# Fitting a minibinder to Brachyspira hemerythrin

The starting design is a 65-residue minibinder that lays its second helix along the helices of its target, hemerythrin from Brachyspira. The loop before that helix meets a target loop, while the binder's third helix adds salt bridges along one side. All structures and outcomes here are model predictions, with no experimental test behind them.

Target sequence: MTIVNDEKYIVWKDTFNTGYKRIDEQHEKFVGMLNRLYDINADKDLSNPKIRQEFNSVLKDTIDYMVYHFRTEEDIMKAINYKNIAKHSSKHRDFSNKIFDEVKNYTANNYIDIVSLITYLRNWLFNHILIEDKAFVYELKAILKKTDN

Starting binder: MMTEEEREEEARRRGYLLFTPEDEFTLLMLAYIFLQVIKRLGDEEEYRRREREFREAFEEFLKKL

The predicted pose of the binder on its target:
């Protein structure tokens, strides 16, 4: 049987764009990393040590990239004196605390709930993009338009 | 009351990965990464609590080696 499955876990849509290239590129890259995590778990055998090392490596890279992305947003928000920086940063902090708690749970129970973790990362990203990052970029673009005048 | 084999079967049934020392180290590295975010964005009491929790988890991990 020859089945070509090119469906992605997350299909990038124009409605995900905030309108600021650097942020949108980082969001799209992060979506790509989530798709890789999903594909490895769905299509490969995680009992195979080599596949497991690949999954763990992609997971670490995904988390490193999230923290890099958080820092990119935080630096821009500081530079423009974004009025809701405390609220936006609290979302980054709350996410970090939640993942910290999940790691504690996995360690205490000697397992990793892969499906739940990937689902949580996806859901959090979409809520963050559609609400917090769009609001932040709206203000950023307003400021940039003023400085062009 | 559950044997190790019974726990492994339960983990497979729920879709969990079986836990190895390499997996545990990877998870601790992730926790450390987020500890730095909490240091930057959280208040001092929150960071001290999380840092203590990380230290205790890491010390327990080292005892298993």
């Amino acid at each position: 049987m020859t089945i070509v499955n090119d469906e992605k876990y997350i299909v990038w849509k124009d409605t995900f764009n905030t309108g600021y290239k650097r942020i949108d590129e980082q969001h799209e890259k992060f979506v790509g990393m989530l798709n890789r995590l999903y594909d490895i778990n769905a299509d490969k055998d995680l009992s195979n040590p080599k596949i497991r090392q690949e999954f763990n490596s992609v997971l670490k890279d995904t988390i490193d990239y999230m923290v890099y992305h958080f820092r990119t947003e935080e630096d821009i928000m500081k530079a423009i004196n974004y009025k809701n920086i405390a609220k936006h940063s609290s979302k980054h902090r709350d996410f970090s605390n939640k993942i910290f708690d999940e790691v504690k749970n996995y360690t205490a129970n000697n397992y990793i709930d892969i499906v739940s973790l990937i689902t949580y990362l996806r859901n959090w990203l979409f809520n963050h993009i559609l609400i917090e990052d769009k609001a932040f970029v709206y203000e950023l673009k307003a400021i940039l338009k003023k400085t062009d005048n | 009351m559950m044997t190790e084999e019974e726990r492994e079967e339960e983990a497979r049934r729920r879709g969990y990965l079986l836990f190895t020392p390499e997996d545990e180290f990877t998870l601790l590295m992730l926790a450390y990464i987020f500890l730095q975010v909490i240091k930057r964005l959280g208040d001092e009491e929150e960071y001290r609590r999380r840092e203590r929790e990380f230290r205790e988890a890491f010390e327990e991990f080292l005892k298993k080696l």

In the middle of the interface, binder Leu30 and Phe34 cover a hydrophobic patch that includes target Leu59, Ile63 and Ile99. Each round mutates the reference, meaning the best binder so far, and is judged against it.

## The second helix and its flanks

Round 1 makes Val37→Tyr, and computed binding goes down sharply. The tyrosine keeps valine's contacts with target Val67 and Ser96, reaches Phe70 and His92, and hydrogen-bonds to Glu74. Farther away, binder Phe19, Asp23 and Leu27 all lose contact with target Ile112, so fitting the ring into this design may unsettle the other end.

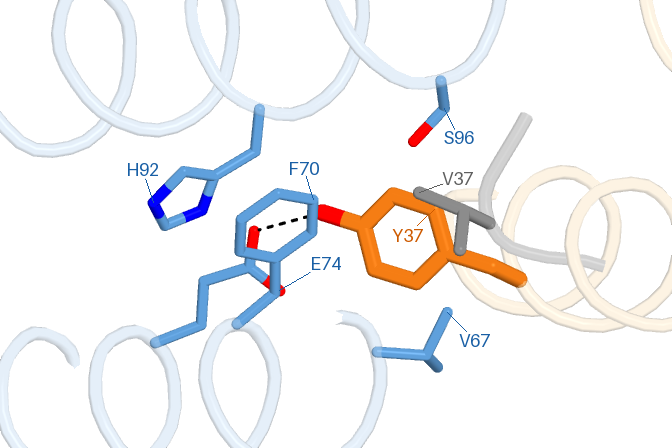
Val37→Tyr, with the old side chain in gray, the new one in orange, and target Val67, Phe70, Glu74, His92 and Ser96 in blue. Only one of the repeated predictions is pictured each time, with dashes for its possible hydrogen bonds; a bond that most other predictions lack is treated as absent in the text.

With Thr20→Trp and Phe34→Glu in round 2, predicted affinity falls steeply, and the binder has no reliable placement. Its Thr20 only grazes target Arg52, whereas Phe34 nestles among target Ile63, Val67, Phe95 and Ile99. Putting a charge in that greasy site is the likelier problem, though the mutations are not separated.

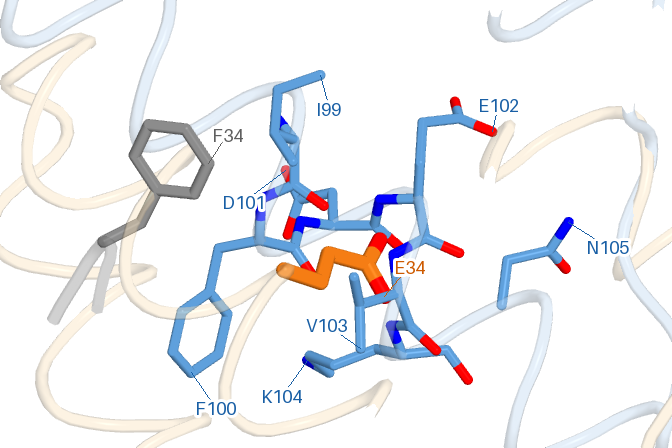
Phe34→Glu, laid onto the reference pose, with target Ile99, Phe100 and Val103.

Round 3 pairs Leu41→Phe with Lys64→Arg, and computed binding goes far down. In the reference, Leu41 fits among target Glu74, Ser89, His92 and Arg93, while binder Lys64 hardly meets the target. A rigid ring may crowd position 41, but the variant's pose is too uncertain to tell.

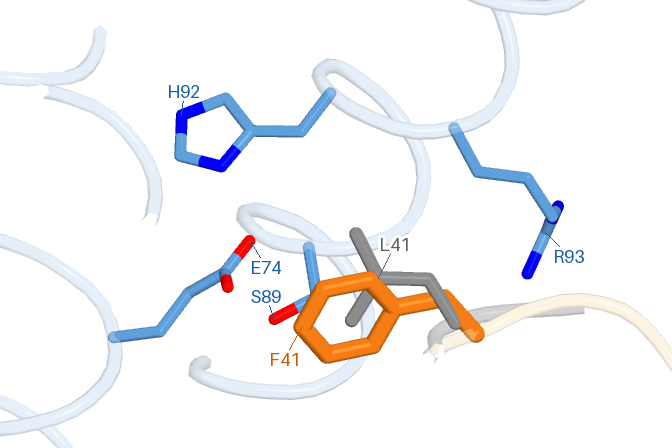
Leu41→Phe beside target Glu74, Ser89, His92 and Arg93.

Ile38→Thr and Gly42→Trp, in round 4, bring a large fall in predicted affinity and no dependable pose. Threonine offers less hydrophobic surface where isoleucine rests on target Ser96 and Asn97. Tryptophan puts bulk into a binder loop near target Arg93 that may need glycine's flexibility. Either could contribute.

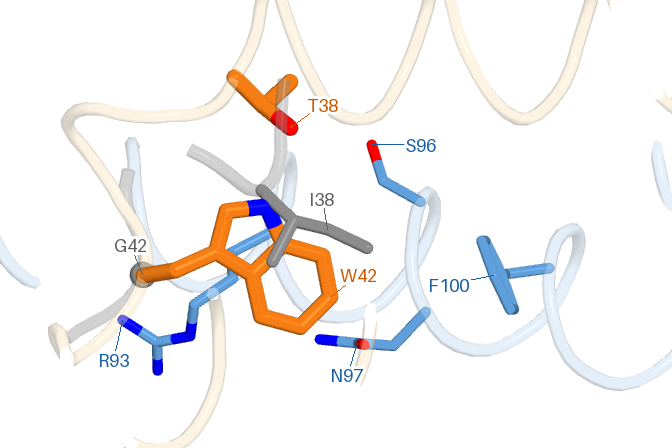
Ile38→Thr and Gly42→Trp, laid onto the reference pose, with target Arg93, Ser96, Asn97 and Phe100.

Round 5 combines Phe19→Ser with Val37→Met, and computed binding goes down. Serine hydrogen-bonds to the backbone of target Asn110 but gives up the ring's contact with Thr107. Methionine trades target Val67 for Phe70 and His92, and binder Phe34 also loses target Val67. The lost packing may outweigh the gains.

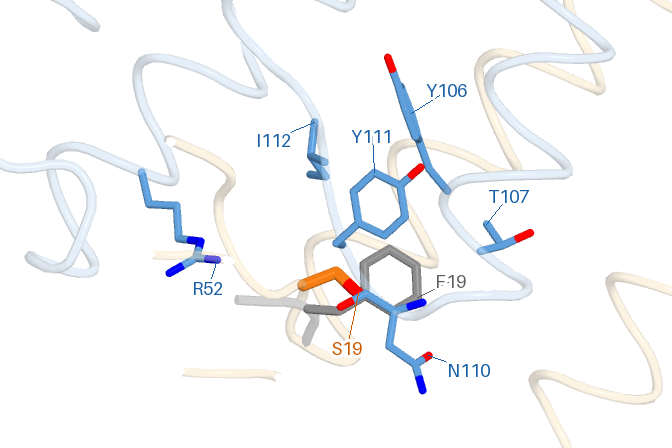
Phe19→Ser near target Thr107, Asn110, Tyr111 and Ile112.

After Tyr16→Arg and Ala31→Glu in round 6, predicted affinity falls a long way, leaving no trustworthy pose. The original tyrosine lies on target Tyr111 and Asp113, and the alanine tucks against target Phe100 and Val103. That nonpolar spot seems poorly suited to a larger, charged side chain.

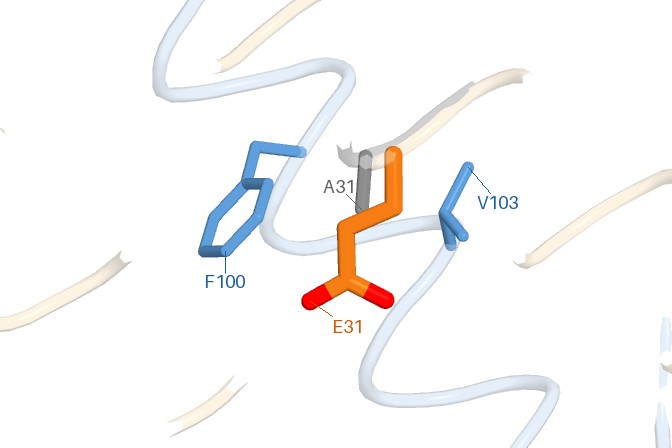
Ala31→Glu beside target Phe100 and Val103.

Round 7 tries Leu41→Arg alone, and computed binding goes down heavily. Leucine's neighbors include target Glu74, a possible partner for arginine, but also the positively charged Arg93. No clear pose emerges. Together with the phenylalanine variant, this suggests that leucine's size and shape matter here.

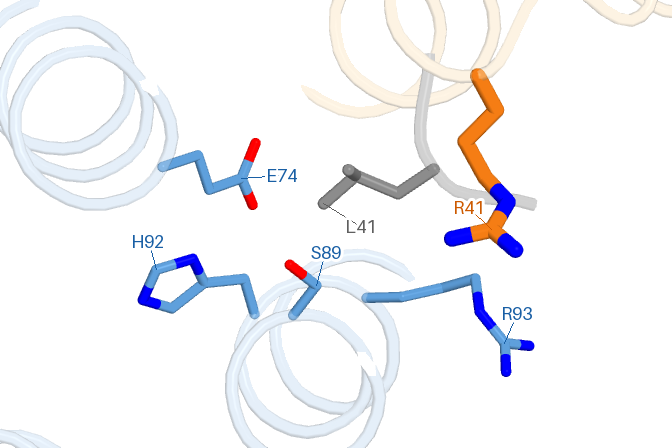
Leu41→Arg among target Glu74, Ser89, His92 and Arg93.

In round 8, Arg40→Asn and Lys64→Gln make predicted affinity fall sharply. Binder Arg40 leans on target Arg71, despite their like charges, and forms a salt bridge with Glu74. Short, neutral asparagine loses the bridge, and binder Leu41 also parts from that glutamate. Position 64 has little contact to lose, so the bridge is the stronger suspect. The starting design remains the reference.

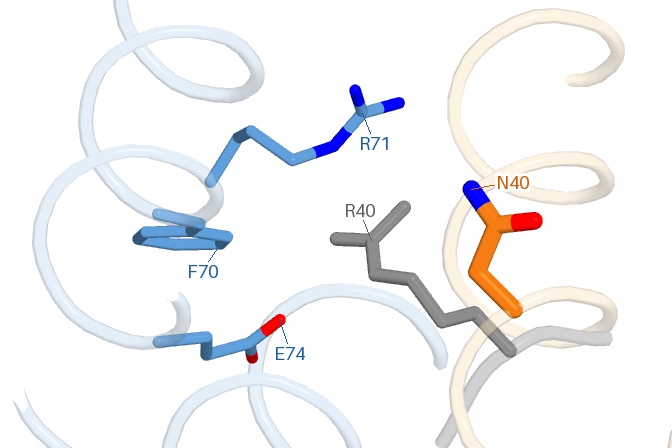
Arg40→Asn near target Phe70, Arg71 and Glu74.

## The central hydrophobic patch

Round 9 makes Phe34→Leu and Leu35→Met, and computed binding goes up. Leucine at 34 keeps target Ile63, Ser96 and Ile99 while letting go of Val67 and Phe95. Binder position 35 only brushes target Phe100, before and after. Contacts also thin out elsewhere, so they do not explain the gain. Both mutations enter the reference.

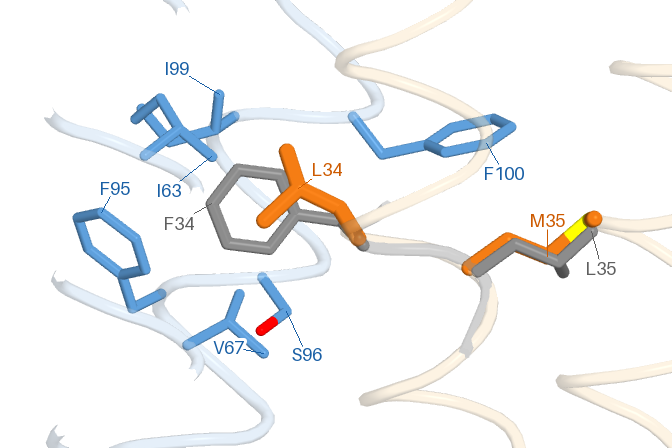
Phe34→Leu and Leu35→Met with target Ile63, Ser96, Ile99 and Phe100.

Leu30→Trp and Ile38→Lys follow in round 10, where predicted affinity falls steeply and the pose becomes uncertain. Tryptophan may be too large for leucine's place against target Leu59, Lys60 and Ile63. Lysine, meanwhile, introduces a charge where isoleucine meets target Ser96 and Asn97.

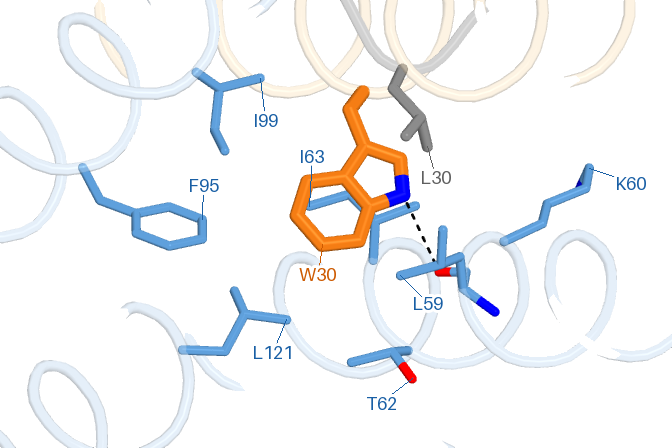
Leu30→Trp among target Leu59, Lys60, Ile63 and Ile99.

Round 11 changes only Leu30→Ile, and predicted affinity rises. Isoleucine touches the same target residues, Leu59, Lys60 and Ile63, while binder Leu17 picks up packing against target Ile112. The two side chains are equal in size, so branching closer to the backbone may simply fit this surface better. Ile30 is carried forward.

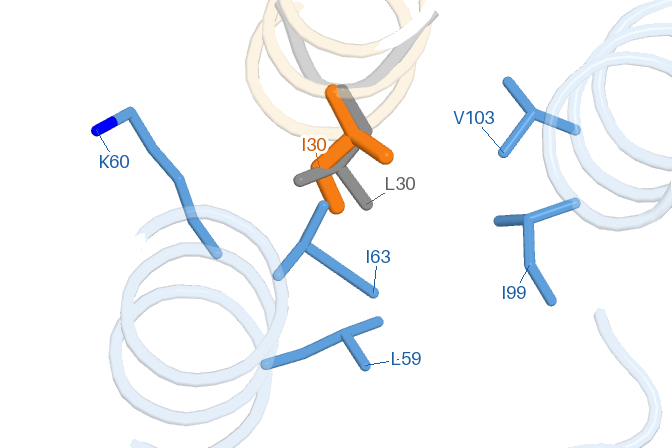
Leu30→Ile beside target Leu59, Lys60 and Ile63.

With Ile30→Glu and Glu46→Ser in round 12, computed binding goes far down, and no reliable pose is found. Glutamate puts a charge where isoleucine covers target Leu59 and Ile63. Serine removes a carboxylate that pairs with target Arg93 and hydrogen-bonds to Asn97. Both are plausible costs.

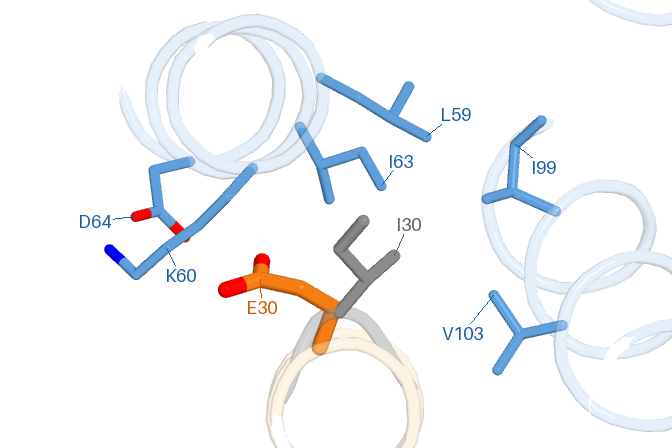
Ile30→Glu near target Leu59, Lys60, Ile63 and Asp64.

Round 13 brings Leu27→Phe and Ile30→Arg, and predicted affinity falls by a wide margin. The binder cannot be placed with confidence. Arginine probably suits the hydrophobic patch poorly, and phenylalanine may crowd the spot where leucine meets target Val103 and Thr107.

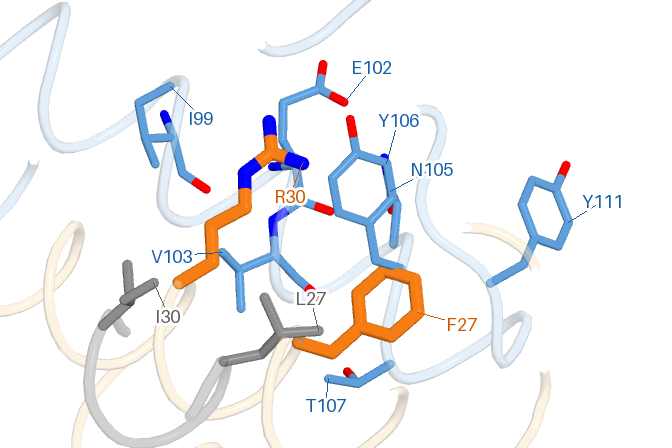
Leu27→Phe and Ile30→Arg, laid onto the reference pose, with target Ile99, Val103, Tyr106 and Thr107.

## The loop and the interface edges

Leu17→Ile and Arg50→Lys, in round 14, leave computed binding about level. Position 17 loses its packing and backbone hydrogen bond with target Ile112. Lysine keeps the salt bridge to target Asp101 and avoids the like charge of Lys104, but drops a hydrogen bond to Asn97. New contacts from binder Glu24 and Leu28 to target Thr107 may compensate. Neither mutation is kept.

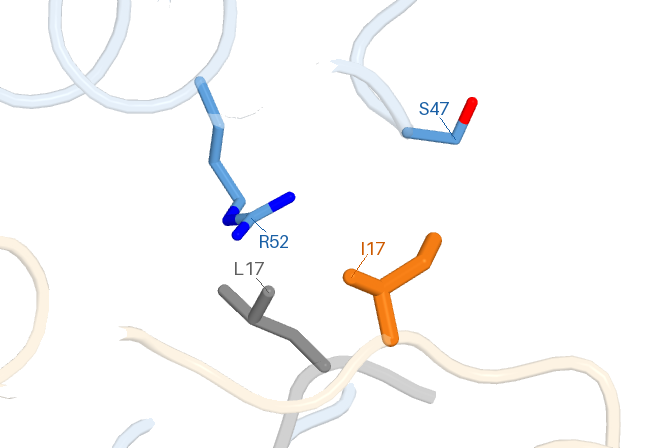
Leu17→Ile, with the old binder laid onto the new pose, near target Ser47 and Arg52.

Round 15 makes Tyr16→Gly and Thr20→Asn, and predicted affinity is essentially unchanged. Glycine gives up the ring's packing against target Tyr111 and Asp113, while binder position 20 still only skims target Arg52. The tyrosine's contacts therefore appear dispensable. The reference stays as it is.

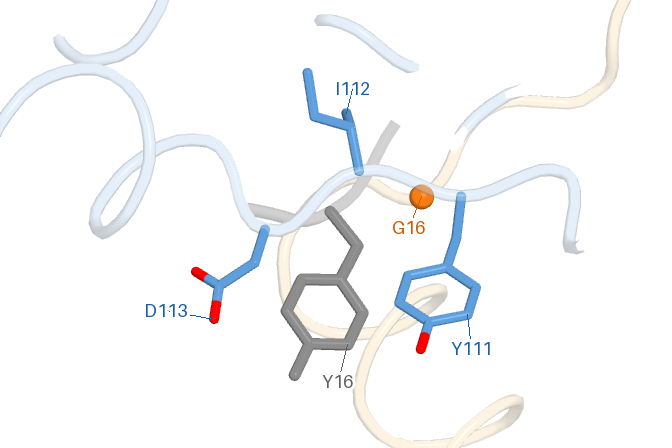
Tyr16→Gly beside target Tyr111, Ile112 and Asp113.

Round 16 pairs Phe19→Leu with Val37→Tyr, and computed binding goes up, so both are kept. Leucine releases target Tyr106 and Thr107 but holds Tyr111, Ile112 and the backbone hydrogen bond to Asn110. Tyrosine adds target Phe70, Arg71 and His92, plus the hydrogen bond to Glu74. The same tyrosine is very costly in round 1, so its value seems to depend on Leu19, the changes at 30, 34 and 35, or both.

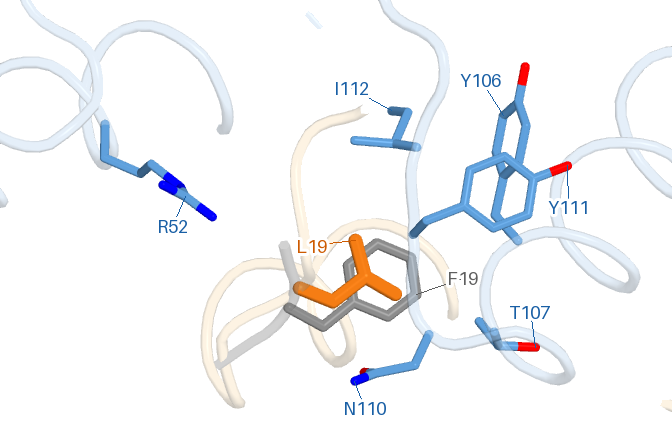
Phe19→Leu near target Tyr106, Thr107, Asn110, Tyr111 and Ile112.

## The whole interface

The round 16 design is the best overall, with predicted affinity far above the start. It carries Phe19→Leu, Leu30→Ile, Phe34→Leu, Leu35→Met and Val37→Tyr.

Final binder: MMTEEEREEEARRRGYLLLTPEDEFTLLMIAYILMQYIKRLGDEEEYRRREREFREAFEEFLKKL

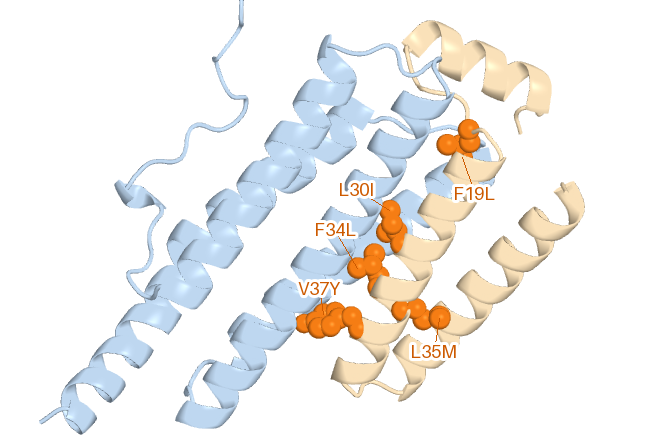
The final complex, with the target in pale blue, the binder in pale orange and side chains that differ from the start as orange spheres.

The predictions favor a binder helix with medium-sized hydrophobic side chains over target Leu59, Ile63 and Ile99: isoleucine at binder position 30, and leucine at 34, tried only alongside Met35. Around them, the best design retains Leu27, a small Ala31 and Leu41. Its Arg40 and Arg50 supply positive charges for target Glu74 and Asp101, and its loop meets the target through Leu19 and backbone hydrogen bonds. Tyrosine at binder position 37 is favored only in combination with other changes.

The models argue against charge at binder positions 30, 31, 34 and 41, large rings at 27, 30 and 41, and losing the salt bridge from 40. Of these warnings, only arginine at 41 rests on a single mutation; the rest are inferred from pairs.